The target was a DUF3126 domain-containing protein.

Target sequence: MDATTVAKLEKHLKRTFGNPHIQVKPRPKQKDSAEVEVAGEFIGVVFQDEDEDGSFMFEMAILGEDLD

Starting nanobody, numbered sequentially along the chain: QVQLQESGGGLVQAGGSLRLSCAASGRTLSILYMGWYRQAPGKEREFVATISLLGSTYYADSVKGRFTISRDNAKNTVYLQMNSLKPEDTAVYYCAAEIIVVRPSDGSRIIEDYWGQGTQVTVSS

In silico complex, binder last:
Amino acid sequence: MDATTVAKLEKHLKRTFGNPHIQVKPRPKQKDSAEVEVAGEFIGVVFQDEDEDGSFMFEMAILGEDLD
Amino acid sequence: QVQLQESGGGLVQAGGSLRLSCAASGRTLSILYMGWYRQAPGKEREFVATISLLGSTYYADSVKGRFTISRDNAKNTVYLQMNSLKPEDTAVYYCAAEIIVVRPSDGSRIIEDYWGQGTQVTVSS
């Protein structure tokens, strides 16, 4: 995922969640996704939808035990 | 942990078809990518095809138009339909997956790569 798209996604997620510690990091191995971190902790992956108008999906894995 | 189990390899004549399957079992949080690699005798392992969680597909140039990758997310299974097979497609085919799992040491989420044991595909002329 190119640096311009990564920067736009990071700015958008920071604004949407109200959190300045969100980082979006490119994945060299996988061009259509990037890793999302909060304060250095990995929380999920954002995928670029190559089939449509350039939409993105954020996949976050939530552990049931974390909901306590 | 996570295990990948391949099936569907075998012997086939040139021009023929085979369908490979690979099922993931064990503790997975999210299977981000599933795919196939192959290794012929005396060669390095090479990329064949991958499919993302969203269903986006990517192919090596050598197999485009002949091979089709698909996945069934409900079964954690990836398929490779191989058509118009050539002798140069002869190799051990490995299933691979990128999966979000829980790190045992601290309970954090991490991305890990998993590999199957491989299945032999032999294409005779």
């Amino acid at each position: 995922m190119d640096a311009t798209t990564v920067a736009k996604l990071e700015k958008h997620l920071k604004r949407t969640f109200g959190n300045p510690h969100i980082q979006v990091k490119p994945r060299p191995k996988q061009k259509d996704s990037a890793e999302v971190e909060v304060a250095g902790e990995f929380i999920g992956v954002v995928f670029q939808d190559e089939d449509e108008d350039g939409s993105f999906m954020f996949e976050m894995a939530i552990l049931g035990e974390d909901l306590d | 942990q996570v295990q990948l189990q391949e099936s569907g390899g075998g012997l086939v004549q040139a021009g023929g078809s085979l369908r490979l399957s690979c099922a993931a079992s064990g503790r997975t949080l999210s299977i981000l990518y599933m795919g196939w690699y192959r290794q012929a005798p005396g060669k390095e392992r090479e990329f064949v095809a991958t499919i993302s969680l969203l269903g986006s597909t990517y192919y090596a140039d050598s197999v485009k138009g002949r091979f089709t990758i698909s996945r069934d997310n409900a079964k954690n299974t990836v398929y490779l339909q191989m058509n118009s097979l050539k002798p140069e497609d002869t190799a051990v085919y490995y299933c691979a997956a990128e999966i979000i799992v829980v790190r045992p040491s601290d309970g954090s989420r991490i991305i890990e790569d998993y590999w199957g044991q491989g299945t032999q595909v032999t294409v005779s002329s």

All structures and effects on binding came from computed models of the complex, and none was measured.

Round 1 tried L32I+I100F, which underperformed the starting design by a wide margin in silico. The binder's L32, in CDR1, had rested against target V45 and F47, and its I100, in CDR3, against target F42 and A61. The variant could not be placed reliably on the target. Both edits kept hydrophobic character, so shape or bulk may have been the problem.

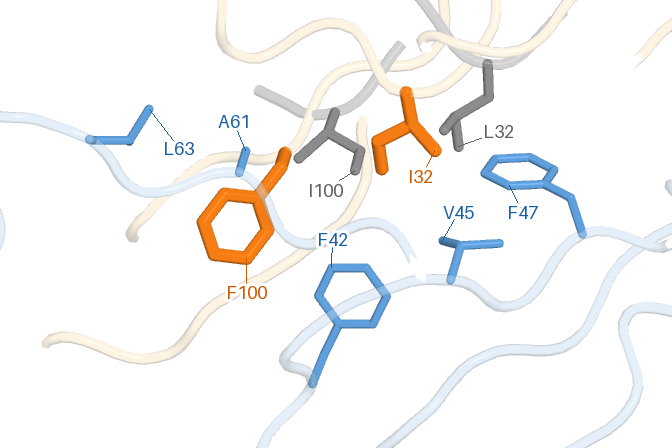
L32I+I100F is shown with old side chains in gray, new ones in orange, and target F42, V45, F47 and A61 in blue. Here and below, any dashes link polar atoms that lie close in one sampled model; some don't hold up in repeat predictions, and the text doesn't count them.

In round 2, I111Q gave a much poorer predicted binder. This CDR3 isoleucine had lain against target E35 and F42, and with glutamine no dependable complex emerged. A polar amide was probably a poor substitute for hydrocarbon beside the phenylalanine ring.

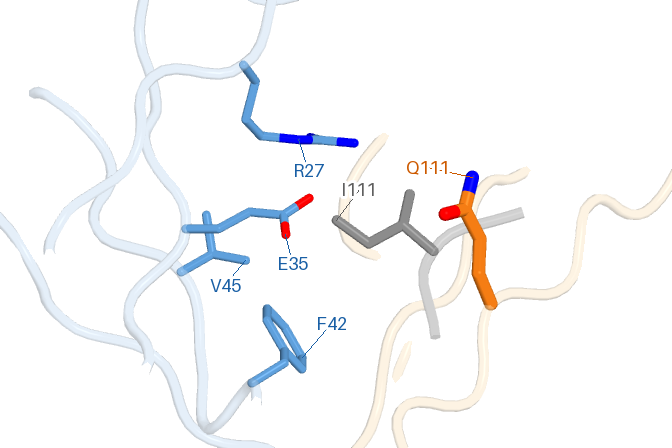
I111Q is shown with target R27, E35, F42 and V45.

Round 3, L32I+L54Y, was expected to reduce affinity. The binder's I32 kept target F47 but lost V45. In CDR2, Y54 retained the leucine's contacts with target F47 and M57, lost D49 and made a hydrogen bond to E59. Elsewhere, binder Y33 gained packing against target S33 and binder S56 a hydrogen bond to target D32, while binder R109 lost its salt bridge to target E41. The gains apparently did not cover the losses.

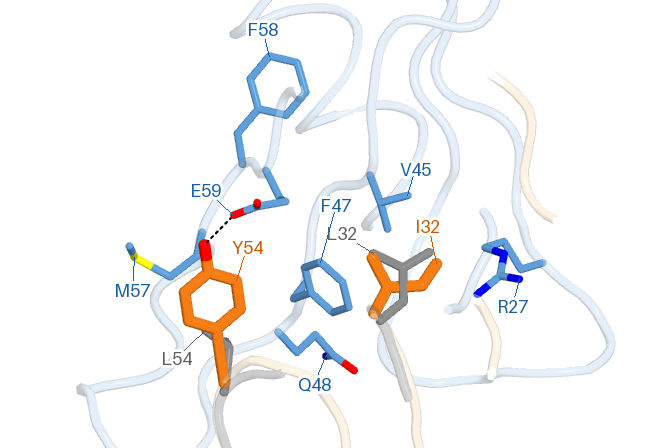
L32I+L54Y appears beside target V45, F47, M57 and E59.

L53R+E98Y, in round 4, was expected to hurt badly. The binder's L53 had touched target F47 and E59, while its E98 had formed salt bridges with target R27 and K29 and a hydrogen bond to Q30. The variant had no credible binding position. Removing an acid from a basic patch, or putting a charge beside an aromatic ring, could each have contributed.

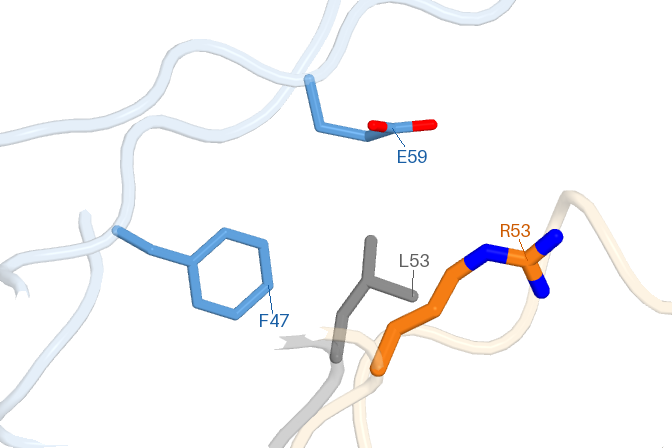
L53R is overlaid on the earlier design's pose, near target F47 and E59.

Round 5 made the single edit L54I, which outperformed the start in silico and became the best design so far. Isoleucine met the same target residues as leucine: F47, D49 and M57. Branching closer to the backbone may have fitted this surface better, although the contacts alone did not explain the gain.

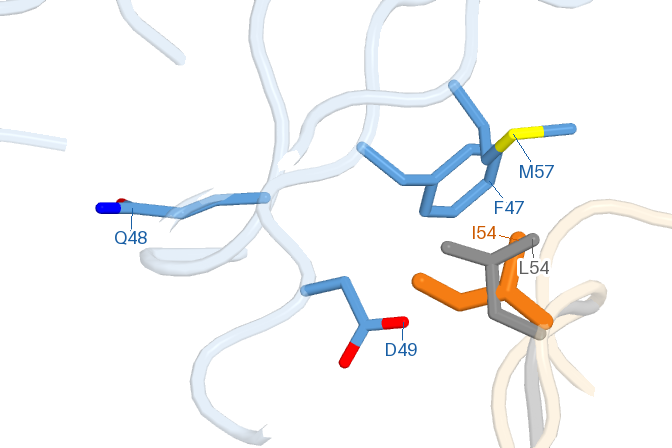
L54I is shown with target F47, Q48, D49 and M57.

Round 6, Y33P+I54L, produced a far poorer predicted binder. In CDR1, Y33 had leaned on target Q30, D32 and F47 and hydrogen-bonded to D32 and S33. The variant could not be positioned with confidence. Because I54L merely restored the starting residue, proline was the likely cause: it removed both ring and hydroxyl and may have distorted the loop.

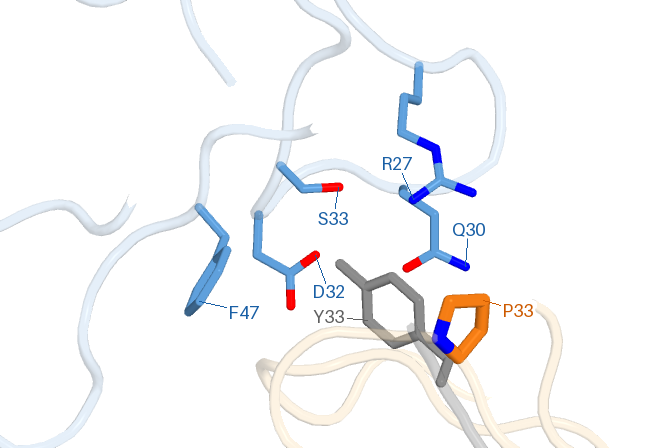
Y33P appears among target Q30, D32, S33 and F47.

In round 7, the binder edits R27V+Y33T+S52F+D113N underperformed severely in silico. Besides the Y33 network, they put at risk the contact of binder S52 with target F47 and the salt bridge from binder D113 to target K29. The binder's own R27 had only grazed target E65. No reliable complex was obtained, and no single edit could be blamed.

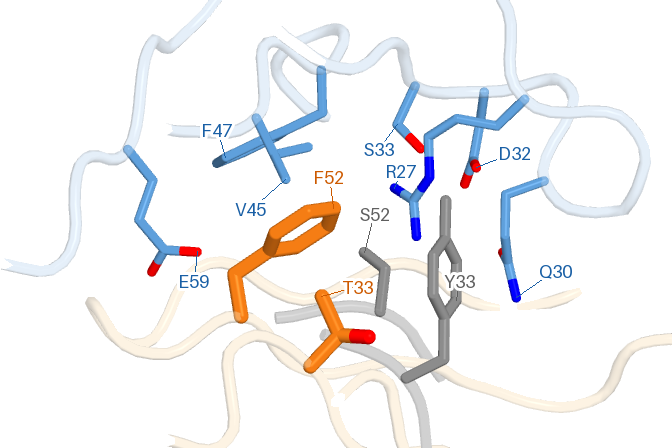
Y33T+S52F is shown with target Q30, D32, S33 and F47.

Round 8 introduced V102P+R109I in CDR3, a pair expected to enhance affinity, and both were carried forward. P102 touched target L63, as valine had. R109 had lain against target F42 and A61, with a salt bridge to E41 and a hydrogen bond to the A61 backbone. I109 gave up those polar links but covered target F42, I43, A61 and L63. This nonpolar patch plausibly preferred a hydrophobic partner, though proline might also have helped by stiffening the loop.

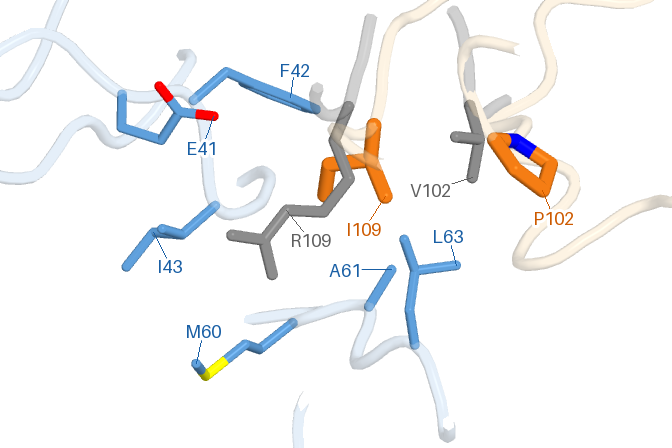
V102P+R109I appears beside target E41, F42, I43, A61 and L63.

Y58K+I99A+R103S+S108R, in round 9, yielded a better predicted binder, which became the best design so far. The binder's Y58 had packed against and hydrogen-bonded to target D32 and E50, whereas K58 made no lasting contact. Binder positions 99 and 103 had no steady partner before or after, and position 108 still only brushed target E41 and L63. The contacts did not explain the improvement, though the new positive charges may have attracted nearby target acids.

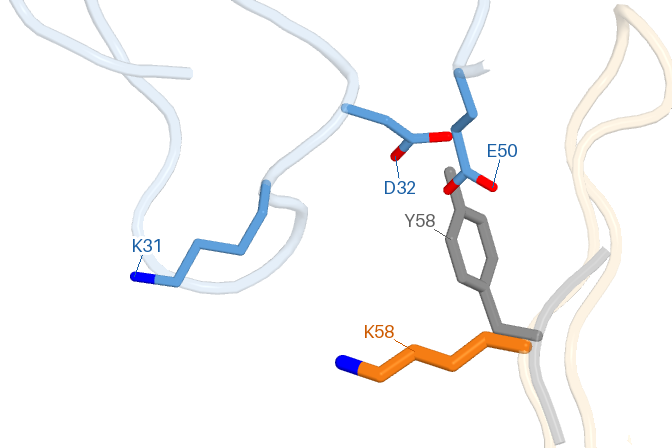
Y58K is shown with target K31, D32 and E50.

Round 10, R27Y+S30G+S52L+S56T, was expected to reduce affinity sharply. The binder's S30 had hydrogen-bonded to target E59 and its S52 had sat against target F47, while its R27 and S56 were peripheral. Modelling found no convincing arrangement for the variant. Glycine removed a hydrogen-bonding hydroxyl and leucine may have crowded target F47, but their effects could not be separated.

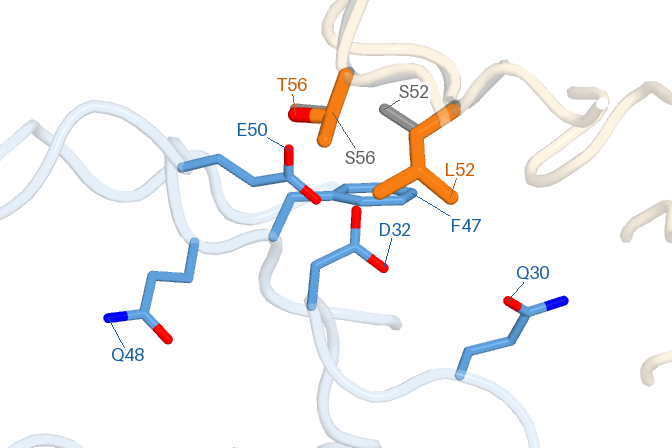
S52L+S56T is overlaid on the earlier design's pose, near target D32, F47 and Q48.

With L29G+E98A+I110G+I111L, round 11 gave a much poorer predicted binder. The edits removed the binder's L29 side chain from target A61 and L63, and its E98 charge from target R27 and K29. They also reshaped binder I111 and stripped the marginal I110, both near target F42. No trustworthy complex remained, perhaps because several anchors were disturbed at once.

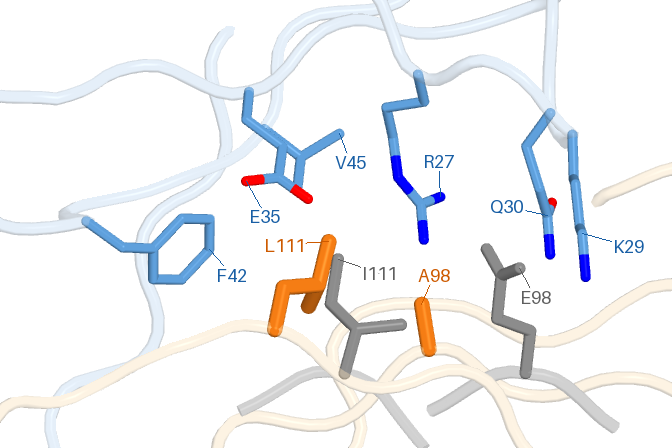
E98A+I111L appears with target R27, K29, E35 and F42.

Round 12 tested S52Y+L53S+I100V+I109P, which underperformed heavily in silico. Beside target F47, the small binder S52 became bulky and the hydrophobic L53 became polar. Beside target F42 and A61, binder I100 and I109 both shrank. The variant could not be placed reliably, possibly because both hydrophobic patches had lost their fit.

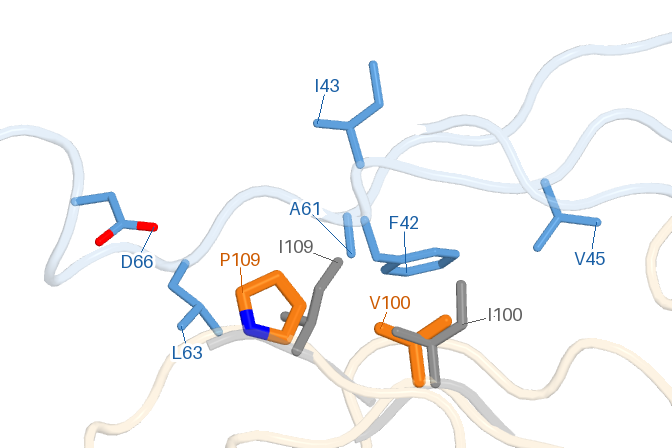
I100V+I109P is shown with target F42, I43, A61 and L63.

In round 13, I54L alone was expected to hurt. Leucine still reached target F47, D49 and M57, but the neighbouring binder L53 lost its contact with target E59. This agreed with round 5 and suggested that the branching at position 54 influenced how the adjoining part of CDR2 sat.

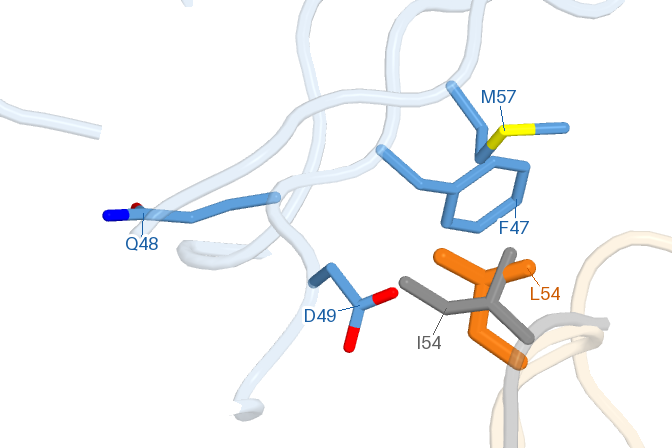
I54L appears beside target F47, Q48, D49 and M57.

G107L+I109Y made round 14's design a far poorer predicted binder. Y109 kept target F42 and L63 and added hydrogen bonds to the L63 backbone and D66, but lost I43 and A61. G107 had skimmed target L63, E65 and D66, whereas L107 found no steady partner. The hydrogen bonds may not have repaid the lost packing, or the loop may have needed glycine's flexibility.

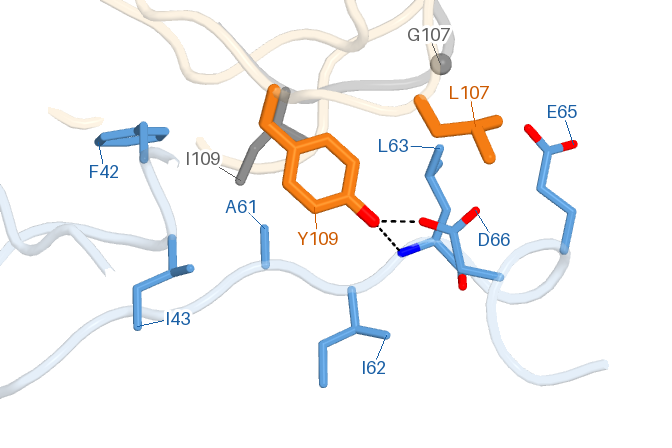
G107L+I109Y is shown with target F42, I43, A61, L63 and D66.

Round 15, I110Y+I111V, underperformed in silico. The shorter V111 held on to target F42 but no longer reached E35, and Y110 lost the faint contact that isoleucine had made with target F42. Together with round 2, this hinted that binder position 111 needed reach as well as hydrophobicity, although valine was not tested alone.

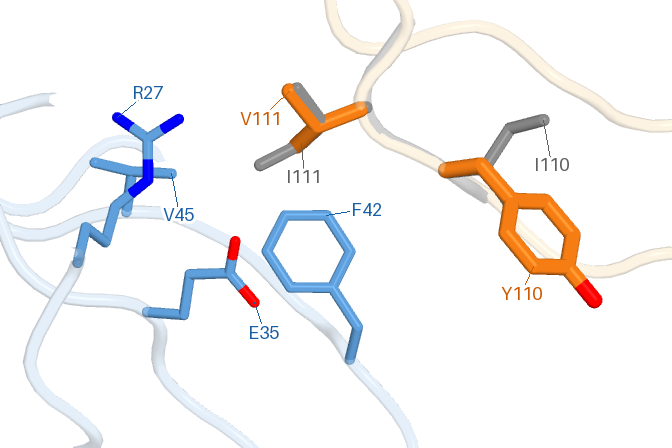
I110Y+I111V appears with target R27, E35, F42 and V45.

In round 16, Y33N+E98A was expected to reduce affinity greatly. The two binder residues had shared the target's polar stretch from R27 to S33, Y33 through packing and hydrogen bonds and E98 through salt bridges. The variant had no dependable pose. Presumably asparagine could not stand in for the ring, or alanine for the charge, or both.

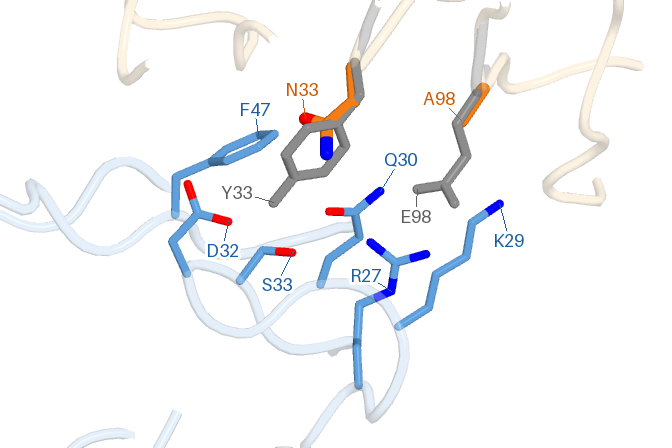
Y33N+E98A is overlaid on the earlier design's pose, near target R27, K29, D32, S33 and F47.

Round 17's E98Y+P102I was expected to hurt severely. Tyrosine could not replace the glutamate's charge pairing with target R27 and K29, and isoleucine displaced the proline beside target L63. As with every variant lacking binder E98, no credible complex formed, which suggested that the acid mattered, though it was never changed alone.

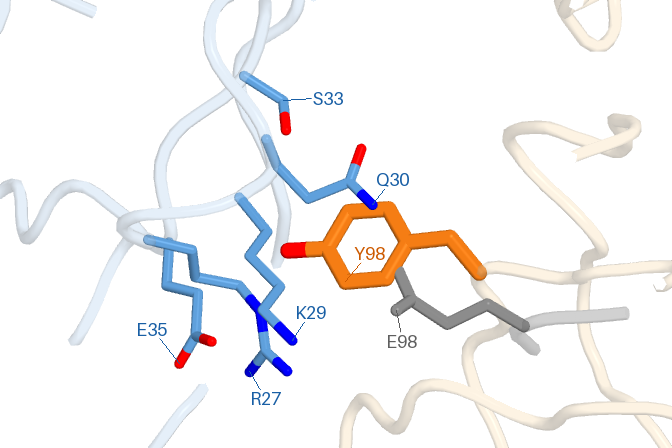
E98Y is shown with target R27, K29 and Q30.

Round 18 combined S30R+I54L+I109R+I110G and greatly underperformed the best design so far in silico. Binder R30 formed a salt bridge to target E59 in place of serine's hydrogen bond. R109 kept the isoleucine's packing partners and regained links to target E41 and the A61 backbone, and binder S56 gained a hydrogen bond to target E50. Contacts at binder positions 54 and 110 were unchanged. These contacts did not account for the result, but I54L had already been unfavorable alone, and burying charges can cost more than salt bridges return.

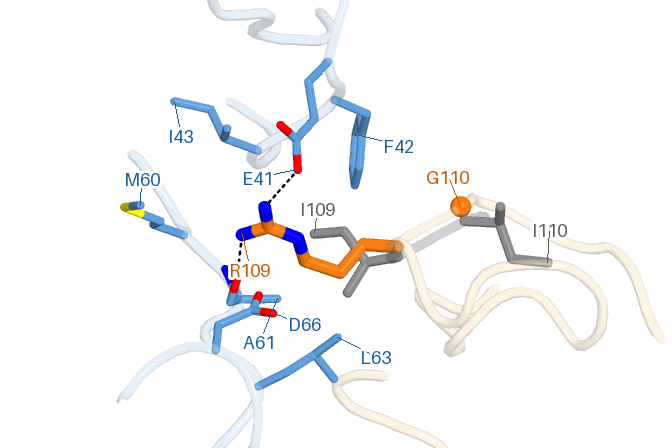
I109R+I110G appears beside target E41, F42, I43, A61 and L63.

The best design overall came from round 9 and carried L54I+Y58K+I99A+V102P+R103S+S108R+R109I. It was a far better predicted binder than the start, with a confidently modelled interface.

Final sequence: QVQLQESGGGLVQAGGSLRLSCAASGRTLSILYMGWYRQAPGKEREFVATISLIGSTKYADSVKGRFTISRDNAKNTVYLQMNSLKPEDTAVYYCAAEAIVPSPSDGRIIIEDYWGQGTQVTVSS

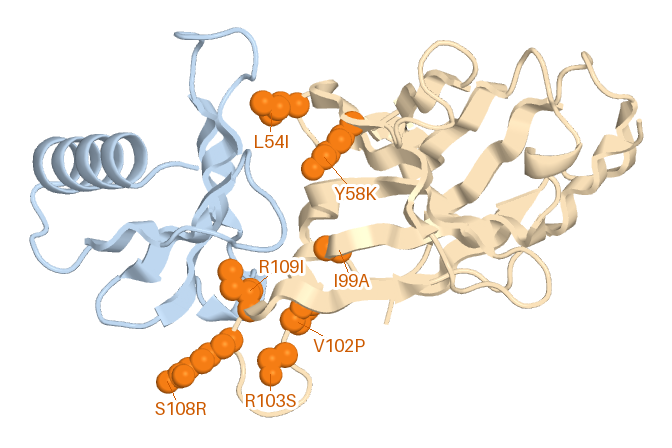
The whole final complex is shown with the target in pale blue, the binder in pale orange, and side chains that differ from the start as orange spheres.

The predictions favored a binder that covered the target's two hydrophobic patches with closely fitting, mostly aliphatic side chains. Around target F47, that meant binder L32, L53, a small S52 and isoleucine over leucine at 54, the only gain traced to a single edit. Across target F42, I43, A61 and L63, it meant binder L29, I100, P102, I109 and I111.

At the polar margins, the predictions favored keeping binder Y33 against target D32 and S33, the acid E98 against target R27 and K29, the acid D113 against target K29, and S30 against target E59. They argued most directly against glutamine at binder position 111 and proline at 33. Less certainly, because the edits came in groups, they disfavored removing the acids, adding bulk at 52, placing aromatic rings at 54, 100 or 109, and trading hydrophobic fit for extra hydrogen bonds or salt bridges.